# Recognition of an Alistipes DUF3244 protein by a helical minibinder

Target, a DUF3244 domain-containing protein from Alistipes sp.: MKKLFLFIVVLFLGNAYAQNGQVMHEIVMKHGLNPSFTRPIKPRSVKPVEAYINYDFEEIEVNFNDDLEKVVVVIQDQTGQEVCSYCCDTNSEPVVSLPLPISEGAYTLRVMGETYEGEGVFDL

Starting minibinder, 88 residues: SREEMERKLRLVRDYYRVFRIIVVQAFRNGDREQAVQQLQQYLEQNAQQMDAEMYQAFQQAIQALAQGDENAYEILLRYARIYREANQ

A model of the two together, with the target as the first chain:
Amino acid sequence: MKKLFLFIVVLFLGNAYAQNGQVMHEIVMKHGLNPSFTRPIKPRSVKPVEAYINYDFEEIEVNFNDDLEKVVVVIQDQTGQEVCSYCCDTNSEPVVSLPLPISEGAYTLRVMGETYEGEGVFDL
Amino acid sequence: SREEMERKLRLVRDYYRVFRIIVVQAFRNGDREQAVQQLQQYLEQNAQQMDAEMYQAFQQAIQALAQGDENAYEILLRYARIYREANQ
């Protein structure tokens, strides 16, 4: 009984530690910023684009949960200057990684294409 | 050693990228079983580069995916953090 109880307590502490770990920070994407899209997509997911800061890989990860065709992914600093730009076809490249900016400050991640336009803000 | 931890971090990063790509494609196509099979195959193709702890971590991520855990990739990221912090 005492050995089983101690084993259960150790397992319980391990689970609590794992629940408190956070490894990525979500960049909340807001889409539909331009209501005059000429060809709106029919999304199959609630979040067509999900984005994260991965501090351990020093990358911004962008996941395309729907095929949005061709997009441009841009990181802009607080002055609006593009610090990174990447064009891709989301049919063949459903996950894109961009280098994390070096300088501290506020940034905007933008995803722009014929079928989607969205942005999210993040701080470093 | 620093070189060994950097190697382990790169291996986890590579597997994480493959994991995310396969899972996103499975989400689009609605075929989680195929994703699990593809990830297991990829794991076995690279098993000789892994110690037992790393292999078990990757296997746990695949099992979580098979059970429908949308955040299964987080297991991989926790191990990446361990290697990153040891590499300071």

The site combined acidic side chains with exposed nonpolar ones. Binder helix 1 lay across the target's Phe57, the strand residues Glu59 and Glu61, and a hydrophobic patch at Pro94 and Val95. Helix 4 met target loops bearing Val23, Met24 and Asp56.

Every structure and binding effect described here was computed rather than measured. All mutations were in the binder, and each mutant was made from and compared with the best design so far, called the reference.

## 1. Arg20Leu and Tyr73Glu

In predicted binding, the Arg20Leu/Tyr73Glu mutant fell far short of the reference, the starting design. Arg20 in helix 1 had formed a salt bridge with target Glu61 and rested against Val95, while Tyr73 in helix 4 had covered target Met24. The mutant could not be placed reliably on the target. Losing the salt bridge and adding an acid near an acidic surface were both plausible causes.

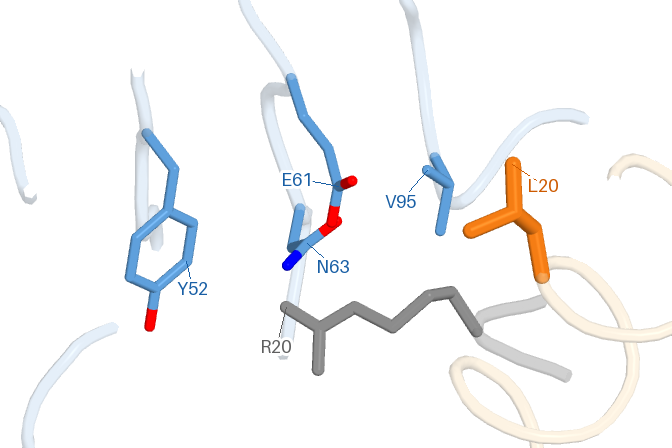
Arg20Leu, overlaid on the reference pose, with the old side chain in gray, the new one in orange, and target Tyr52, Glu61, Asn63 and Val95 in blue. Throughout, dashed lines are the polar contacts of just the one model drawn; the description keeps to bonds found in a majority of the models.

## 2. Tyr16Lys

With Tyr16Lys, computed affinity was greatly lowered relative to the reference. The helix 1 tyrosine had lain against target Phe57 and Glu61 and hydrogen-bonded to the latter. Lysine might seem a natural partner for glutamate, yet no dependable complex emerged. A flexible cation apparently could not replace a rigid ring that held its hydroxyl in position.

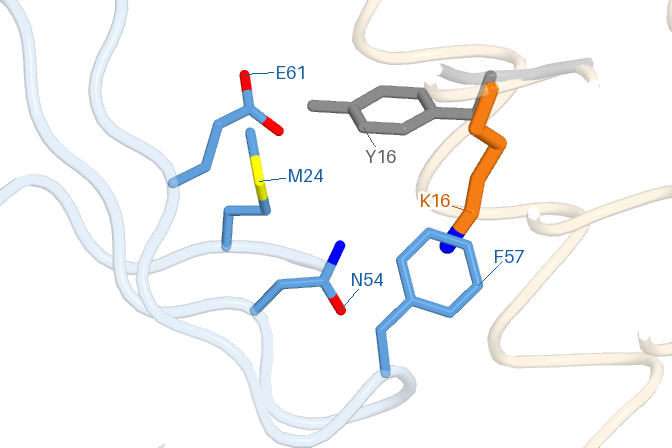
Tyr16Lys, overlaid on the reference pose, with target Met24, Asn54, Phe57 and Glu61.

## 3. Arg13Met and Arg84Met

The model suggested that Arg13Met with Arg84Met severely hindered recognition. Arg13 in helix 1 had leaned on target Phe57, and Arg84 in helix 4 had touched target Asp56 and paired with Glu58. The mutant's binding mode was uncertain. Methionine preserves a long side chain but carries no charge, so weaker attraction to the acidic site was a reasonable inference.

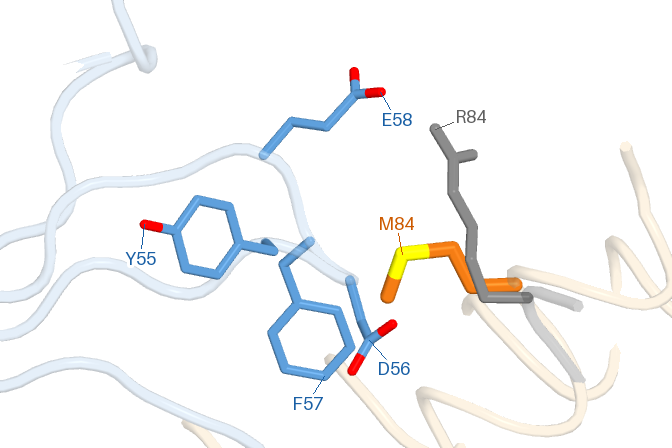
Arg84Met, overlaid on the reference pose, with target Tyr55, Asp56, Phe57 and Glu58.

## 4. Arg17Phe and Arg28Glu

Under Arg17Phe and Arg28Glu, both in helix 1, predicted affinity went down sharply. Arg17 had formed a salt bridge with target Glu59. Arg28 had hydrogen-bonded to the target backbone at Phe64, Asp66 and Thr90 while lying against Asp67 and Pro94. Glutamate cannot donate such bonds and may have been repelled by the acidic loop, but with no trustworthy pose and paired mutations, the cause remained open.

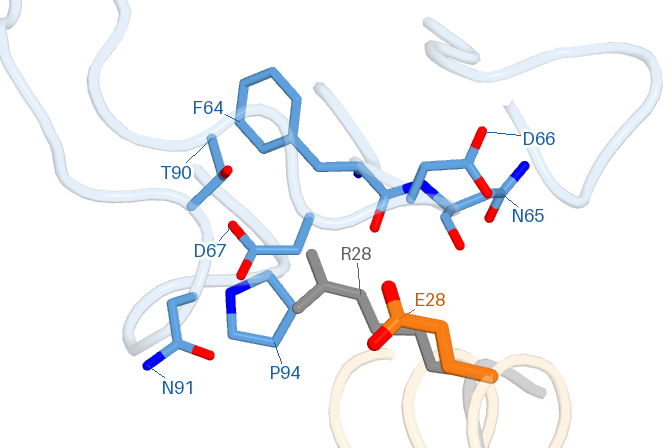
Arg28Glu, overlaid on the reference pose, with target Phe64, Asp66, Asp67, Thr90 and Pro94.

## 5. Phe27Arg

Per the model, binding after Phe27Arg moved far upward. The phenylalanine, late in helix 1, had rested on the polar target residues Ser45 and Asn65. Arginine instead hydrogen-bonded to Asn65 and formed a salt bridge with target Glu50, probably a better match for these surroundings than an aromatic ring. Elsewhere, binder Arg17 gained a hydrogen bond to target Ser97, and binder Gln25 left target Pro94. This mutant became the reference.

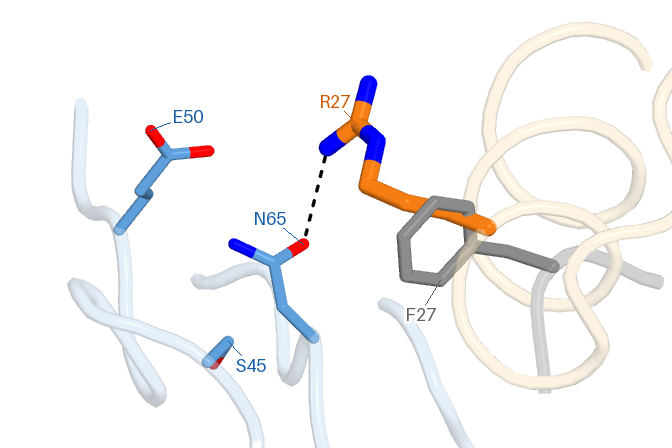
Phe27Arg with target Ser45, Glu50 and Asn65.

## 6. Arg17His

Next to the reference, the Arg17His mutant was predicted to bind about equally well. Position 17 exchanged a hydrogen bond to target Ser97 for one to Glu59. Binder Arg20 took up hydrogen bonds to target Ser97 and Asn63, which may have compensated, while binder Tyr73 lost touch with target Met24. The mutation was not kept.

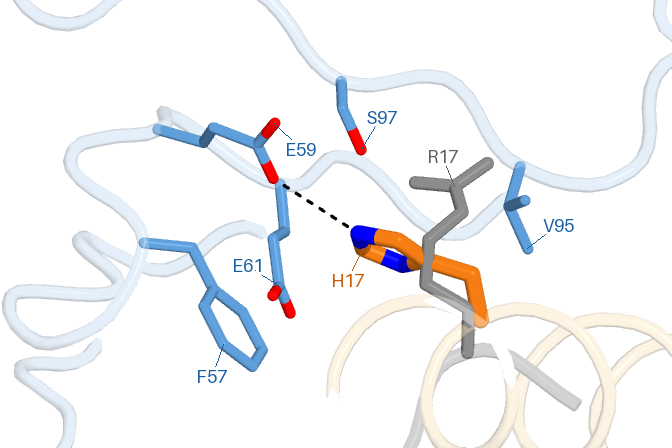
Arg17His with target Phe57, Glu59, Glu61, Val95 and Ser97.

## 7. Gln56Leu and Ala72Tyr

Modelled binding of the Gln56Leu/Ala72Tyr mutant roughly paralleled that of the reference. Gln56 in helix 3 had only grazed target Phe7, and Ala72 in helix 4 had made no lasting contact. Neither replacement engaged the target steadily, which probably explained the tolerance, although the pose shifted and binder Arg84 paired with target Asp56. The reference was unchanged.

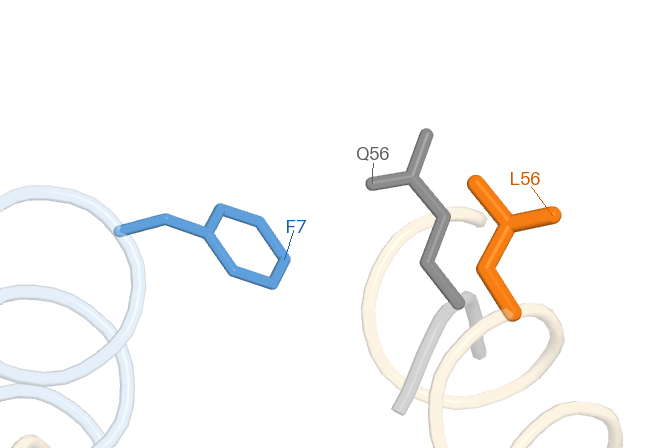
Gln56Leu with target Phe7.

## 8. Val12Phe and Val24Arg

With Val12Phe and Val24Arg in helix 1, expected affinity was much lower than that of the reference. Val12 had sat against target Phe57, which the larger phenylalanine only brushed. Arg24 preserved valine's contacts with target Asn63, Pro94 and Val95, and added a salt bridge to Glu50 and hydrogen bonds to Asn63 and Asn65. Binder Arg27, however, lost its own bond to Asn65. The neighboring arginines may have competed for partners, though Phe12 could also have been responsible.

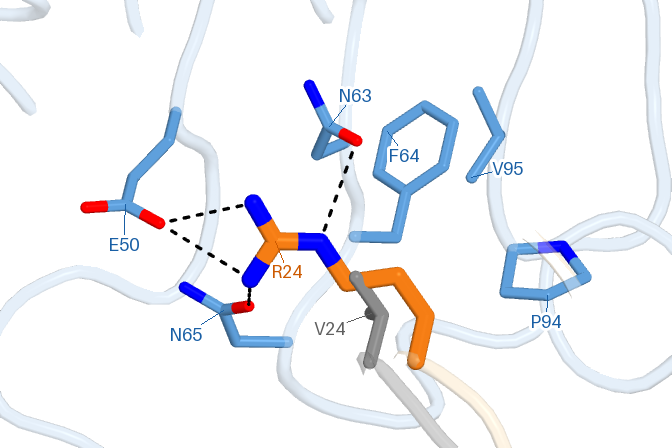
Val24Arg with target Glu50, Asn63, Asn65, Pro94 and Val95.

## 9. Arg20Tyr and Ala80Gly

The calculations indicated that Arg20Tyr with Ala80Gly strongly impaired recognition. Tyr20 contacted target Val95 and hydrogen-bonded to Asn63, but gave up the salt bridge to Glu61. In helix 4, Gly80 lacked the methyl group that had touched target Phe57, and glycine also tends to destabilize helices. Either change could have been costly.

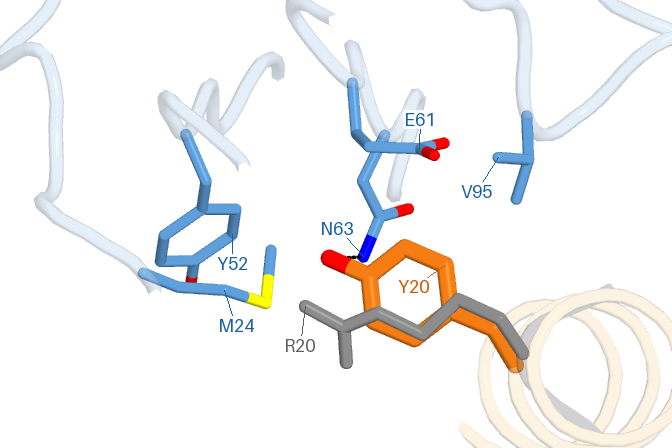
Arg20Tyr with target Met24, Tyr52, Glu61, Asn63 and Val95.

## 10. Arg20Ile and Val24Tyr

Under Arg20Ile and Val24Tyr, computed affinity went down. Ile20 traded the salt bridge with target Glu61 for nonpolar contact with Val95. Tyr24 retained valine's packing partners and added hydrogen bonds to target Glu50 and Asn63. These additions seemingly failed to offset the missing charge at position 20, the extra bulk at position 24, or both.

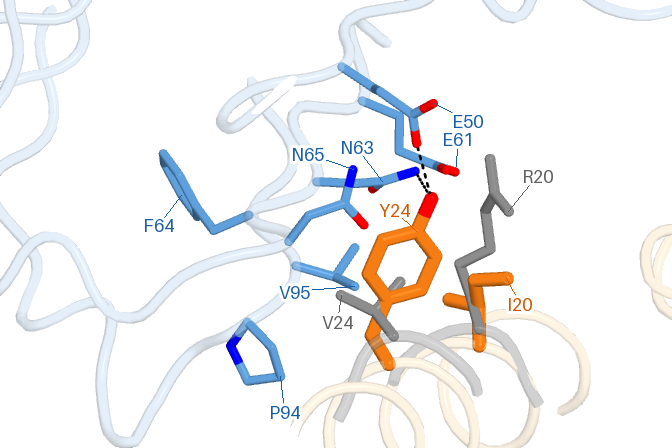
Val24Tyr and Arg20Ile with target Glu50, Glu61, Asn63, Pro94 and Val95.

## 11. Arg20Lys and Tyr73Ala

According to the model, binding after Arg20Lys and Tyr73Ala moved upward. Lys20 kept the salt bridge to target Glu61, which leucine, tyrosine and isoleucine could not form, and also lay against Val95. Ala73 no longer reached target Met24, suggesting that this contact was dispensable. Binder Tyr16 also lost its packing against target Phe57, while binder Arg81 settled against target Val23. The gain could not be assigned to either mutation alone, and both were carried into the new reference.

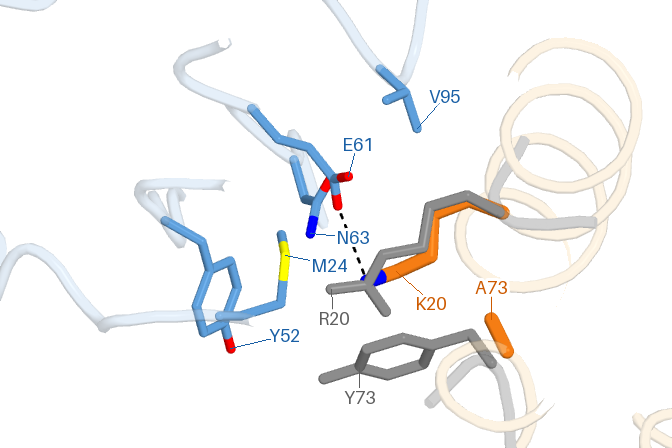
Arg20Lys and Tyr73Ala with target Met24, Tyr52, Glu61, Asn63 and Val95.

## 12. Leu9Tyr

Compared with the reference, the Leu9Tyr mutant was expected to bind worse. Leu9, early in helix 1, had only skimmed target Phe57. Tyrosine pressed against that ring and hydrogen-bonded to the backbone of target Asp56, but the pose shifted. Binder Arg17 replaced Arg13 as the partner of target Glu59 and lost its bonds to target Val95 and Ser97. The local gain may have come at the expense of fit farther along the helix.

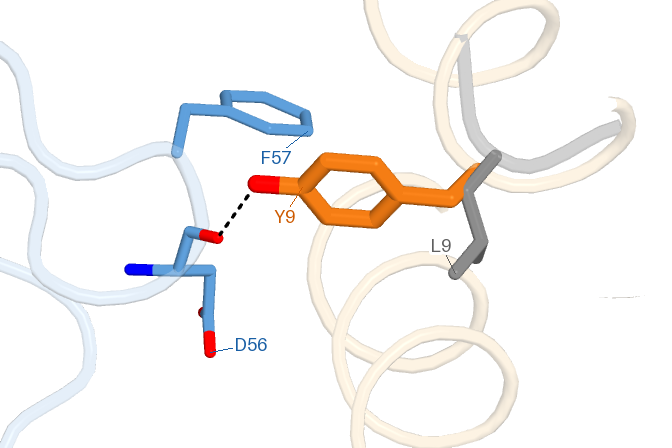
Leu9Tyr, with the earlier binder overlaid on the new pose, beside target Asp56 and Phe57.

## 13. Val24Ser

The Val24Ser mutant underperformed the reference by a wide margin in predicted binding. Valine had fitted against target Asn63, Pro94 and Val95, whereas the smaller, polar serine touched only Pro94. The pose moved, and binder Arg27 lost its links to target Glu50 and Asn65. Together with the arginine and tyrosine mutants, this suggested that a compact nonpolar side chain suited position 24.

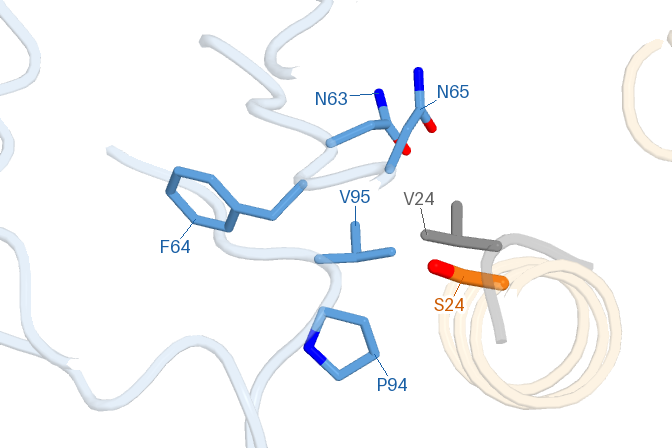
Val24Ser with target Asn63, Phe64, Asn65, Pro94 and Val95.

## 14. Arg81Glu

With Arg81Glu in helix 4, modelled affinity was lowered. Arginine had formed a salt bridge with target Asp56 and a hydrogen bond to the target backbone at Asn20. Glutamate kept only the contact with target Val23 and placed a negative charge near Asp56. Repulsion probably contributed, even though binder Arg84 took over the pairing with that aspartate.

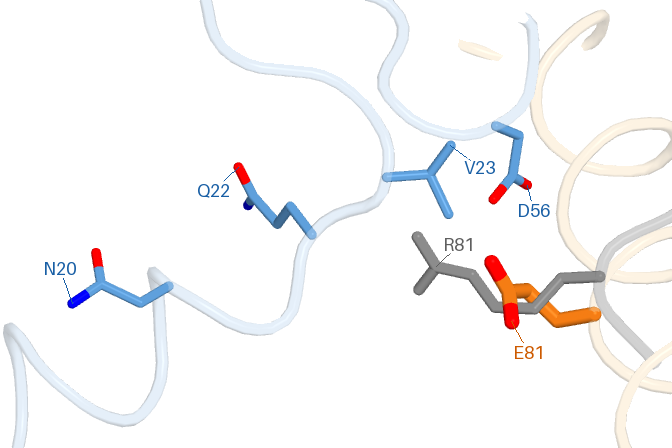
Arg81Glu with target Asn20, Gln22, Val23 and Asp56.

## 15. Arg27Val and Arg78Phe

The model suggested that Arg27Val with Arg78Phe hindered recognition. Val27 still touched target Asn65 but could neither hydrogen-bond to it nor pair with Glu50. In helix 4, position 78 exchanged contact with target Gly21 for Tyr17. A penalty for making position 27 nonpolar again would agree with mutant 5, although Phe78 may have shared the cost.

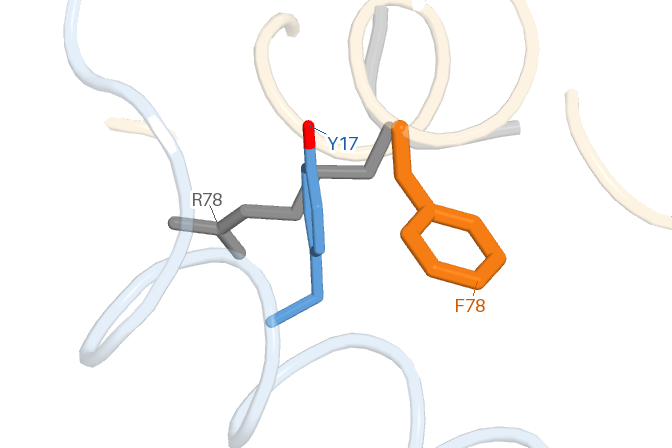
Arg78Phe, with the earlier binder overlaid on the new pose, beside target Tyr17.

## 16. Leu9Ala and Ile21Arg

Under Leu9Ala and Ile21Arg, predicted affinity declined. Ala9 gave up a marginal contact with target Phe57. In helix 1, Ile21 had covered target Pro94 and Val95, but arginine met only Pro94, and binder Arg17 lost its hydrogen bonds to target Val95 and Ser97. Poorer coverage of the hydrophobic patch was a plausible cause, though neither mutation was tested alone.

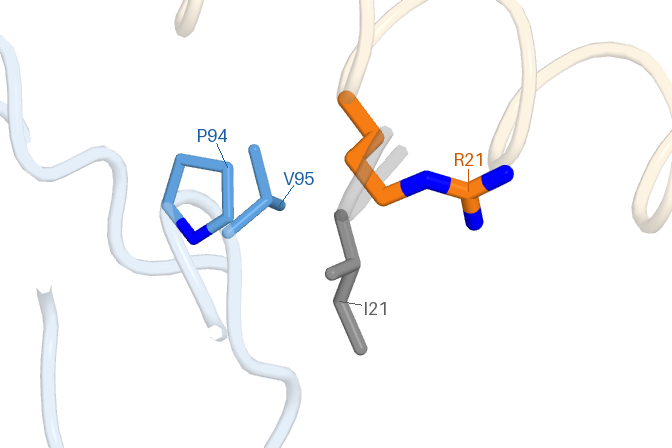
Ile21Arg with target Pro94 and Val95.

## 17. Arg17His and Arg27Glu

Computed binding after Arg17His and Arg27Glu moved downward. In this reference, Arg17 had paired with target Glu93 and hydrogen-bonded to Ser97 and the Val95 backbone; histidine bonded only to target Glu59. Glu27 made no stable contact, abandoning target Glu50 and Asn65. The tolerance of Arg17His in mutant 6 pointed toward the charge reversal, but Arg17 now had more to lose.

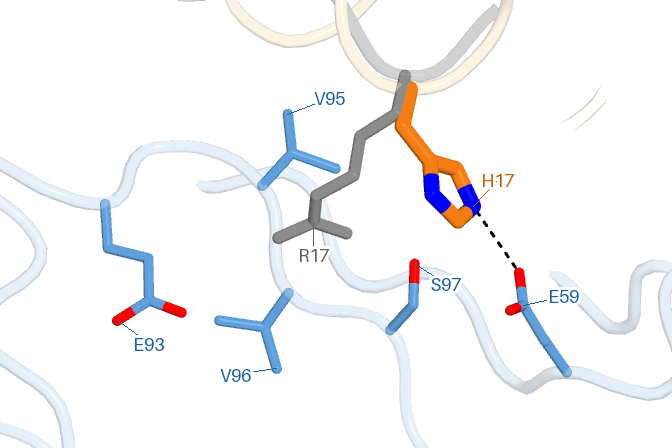
Arg17His with target Glu59, Glu93, Val95, Val96 and Ser97.

## 18. Arg78Lys

Next to the reference, the Arg78Lys mutant was predicted to bind worse. Lysine preserved the charge but not the contact with target Gly21, and binder Arg81 lost its packing against target Val23. The broad guanidinium group may have suited this loop better. However, binder Leu9 and Tyr16 gained contact with target Phe57, so the contacts explained the result only in part.

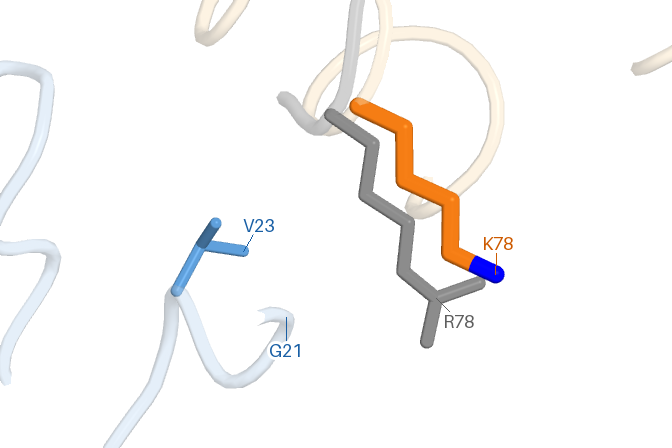
Arg78Lys with target Gly21 and Val23.

## The resulting design and the preferences of the site

The best design was mutant 11, which carried Arg20Lys, Phe27Arg and Tyr73Ala. Its interface was modelled with confidence, and its predicted binding was far better than that of the starting design.

Final sequence: SREEMERKLRLVRDYYRVFKIIVVQARRNGDREQAVQQLQQYLEQNAQQMDAEMYQAFQQAIQALAQGDENAAEILLRYARIYREANQ

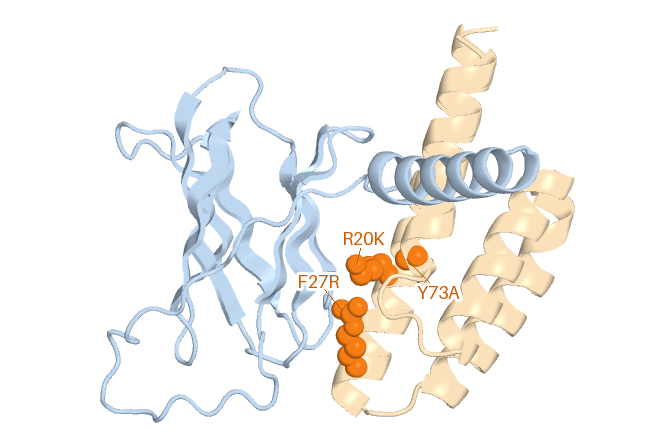
The final complex, with the target in pale blue, the binder in pale orange, and the side chains that differ from the start as orange spheres.

The predictions favored a compact nonpolar center on helix 1, flanked by positive charges. Binder Ile21 and Val24 covered target Pro94 and Val95. On one side, binder Arg27 met target Glu50 and Asn65, the clearest gain from a single mutation, and binder Arg28 bonded to the target backbone. On the other, binder Tyr16 and a cation at position 20 engaged target Glu61, while binder Arg13 and Arg17 paired with target Glu59 and Glu93.

On helix 4, the predictions favored arginine at positions 78 and 81, with binder Leu77 and Ala80 lying against target Phe57. Binder positions 56 and 72 tolerated the changes tried, and position 73 did not need an aromatic ring when Lys20 was present.

Single mutations argued against tyrosine at binder position 9, lysine at 16 or 78, serine at 24 and glutamate at 81. Paired mutations argued, less directly, against uncharged residues at 20, bulky ones at 24 and acids at 27 or 28. Extra contacts alone did not ensure better predicted binding: the model favored cations within reach of the target's carboxylates, with the nonpolar center left intact.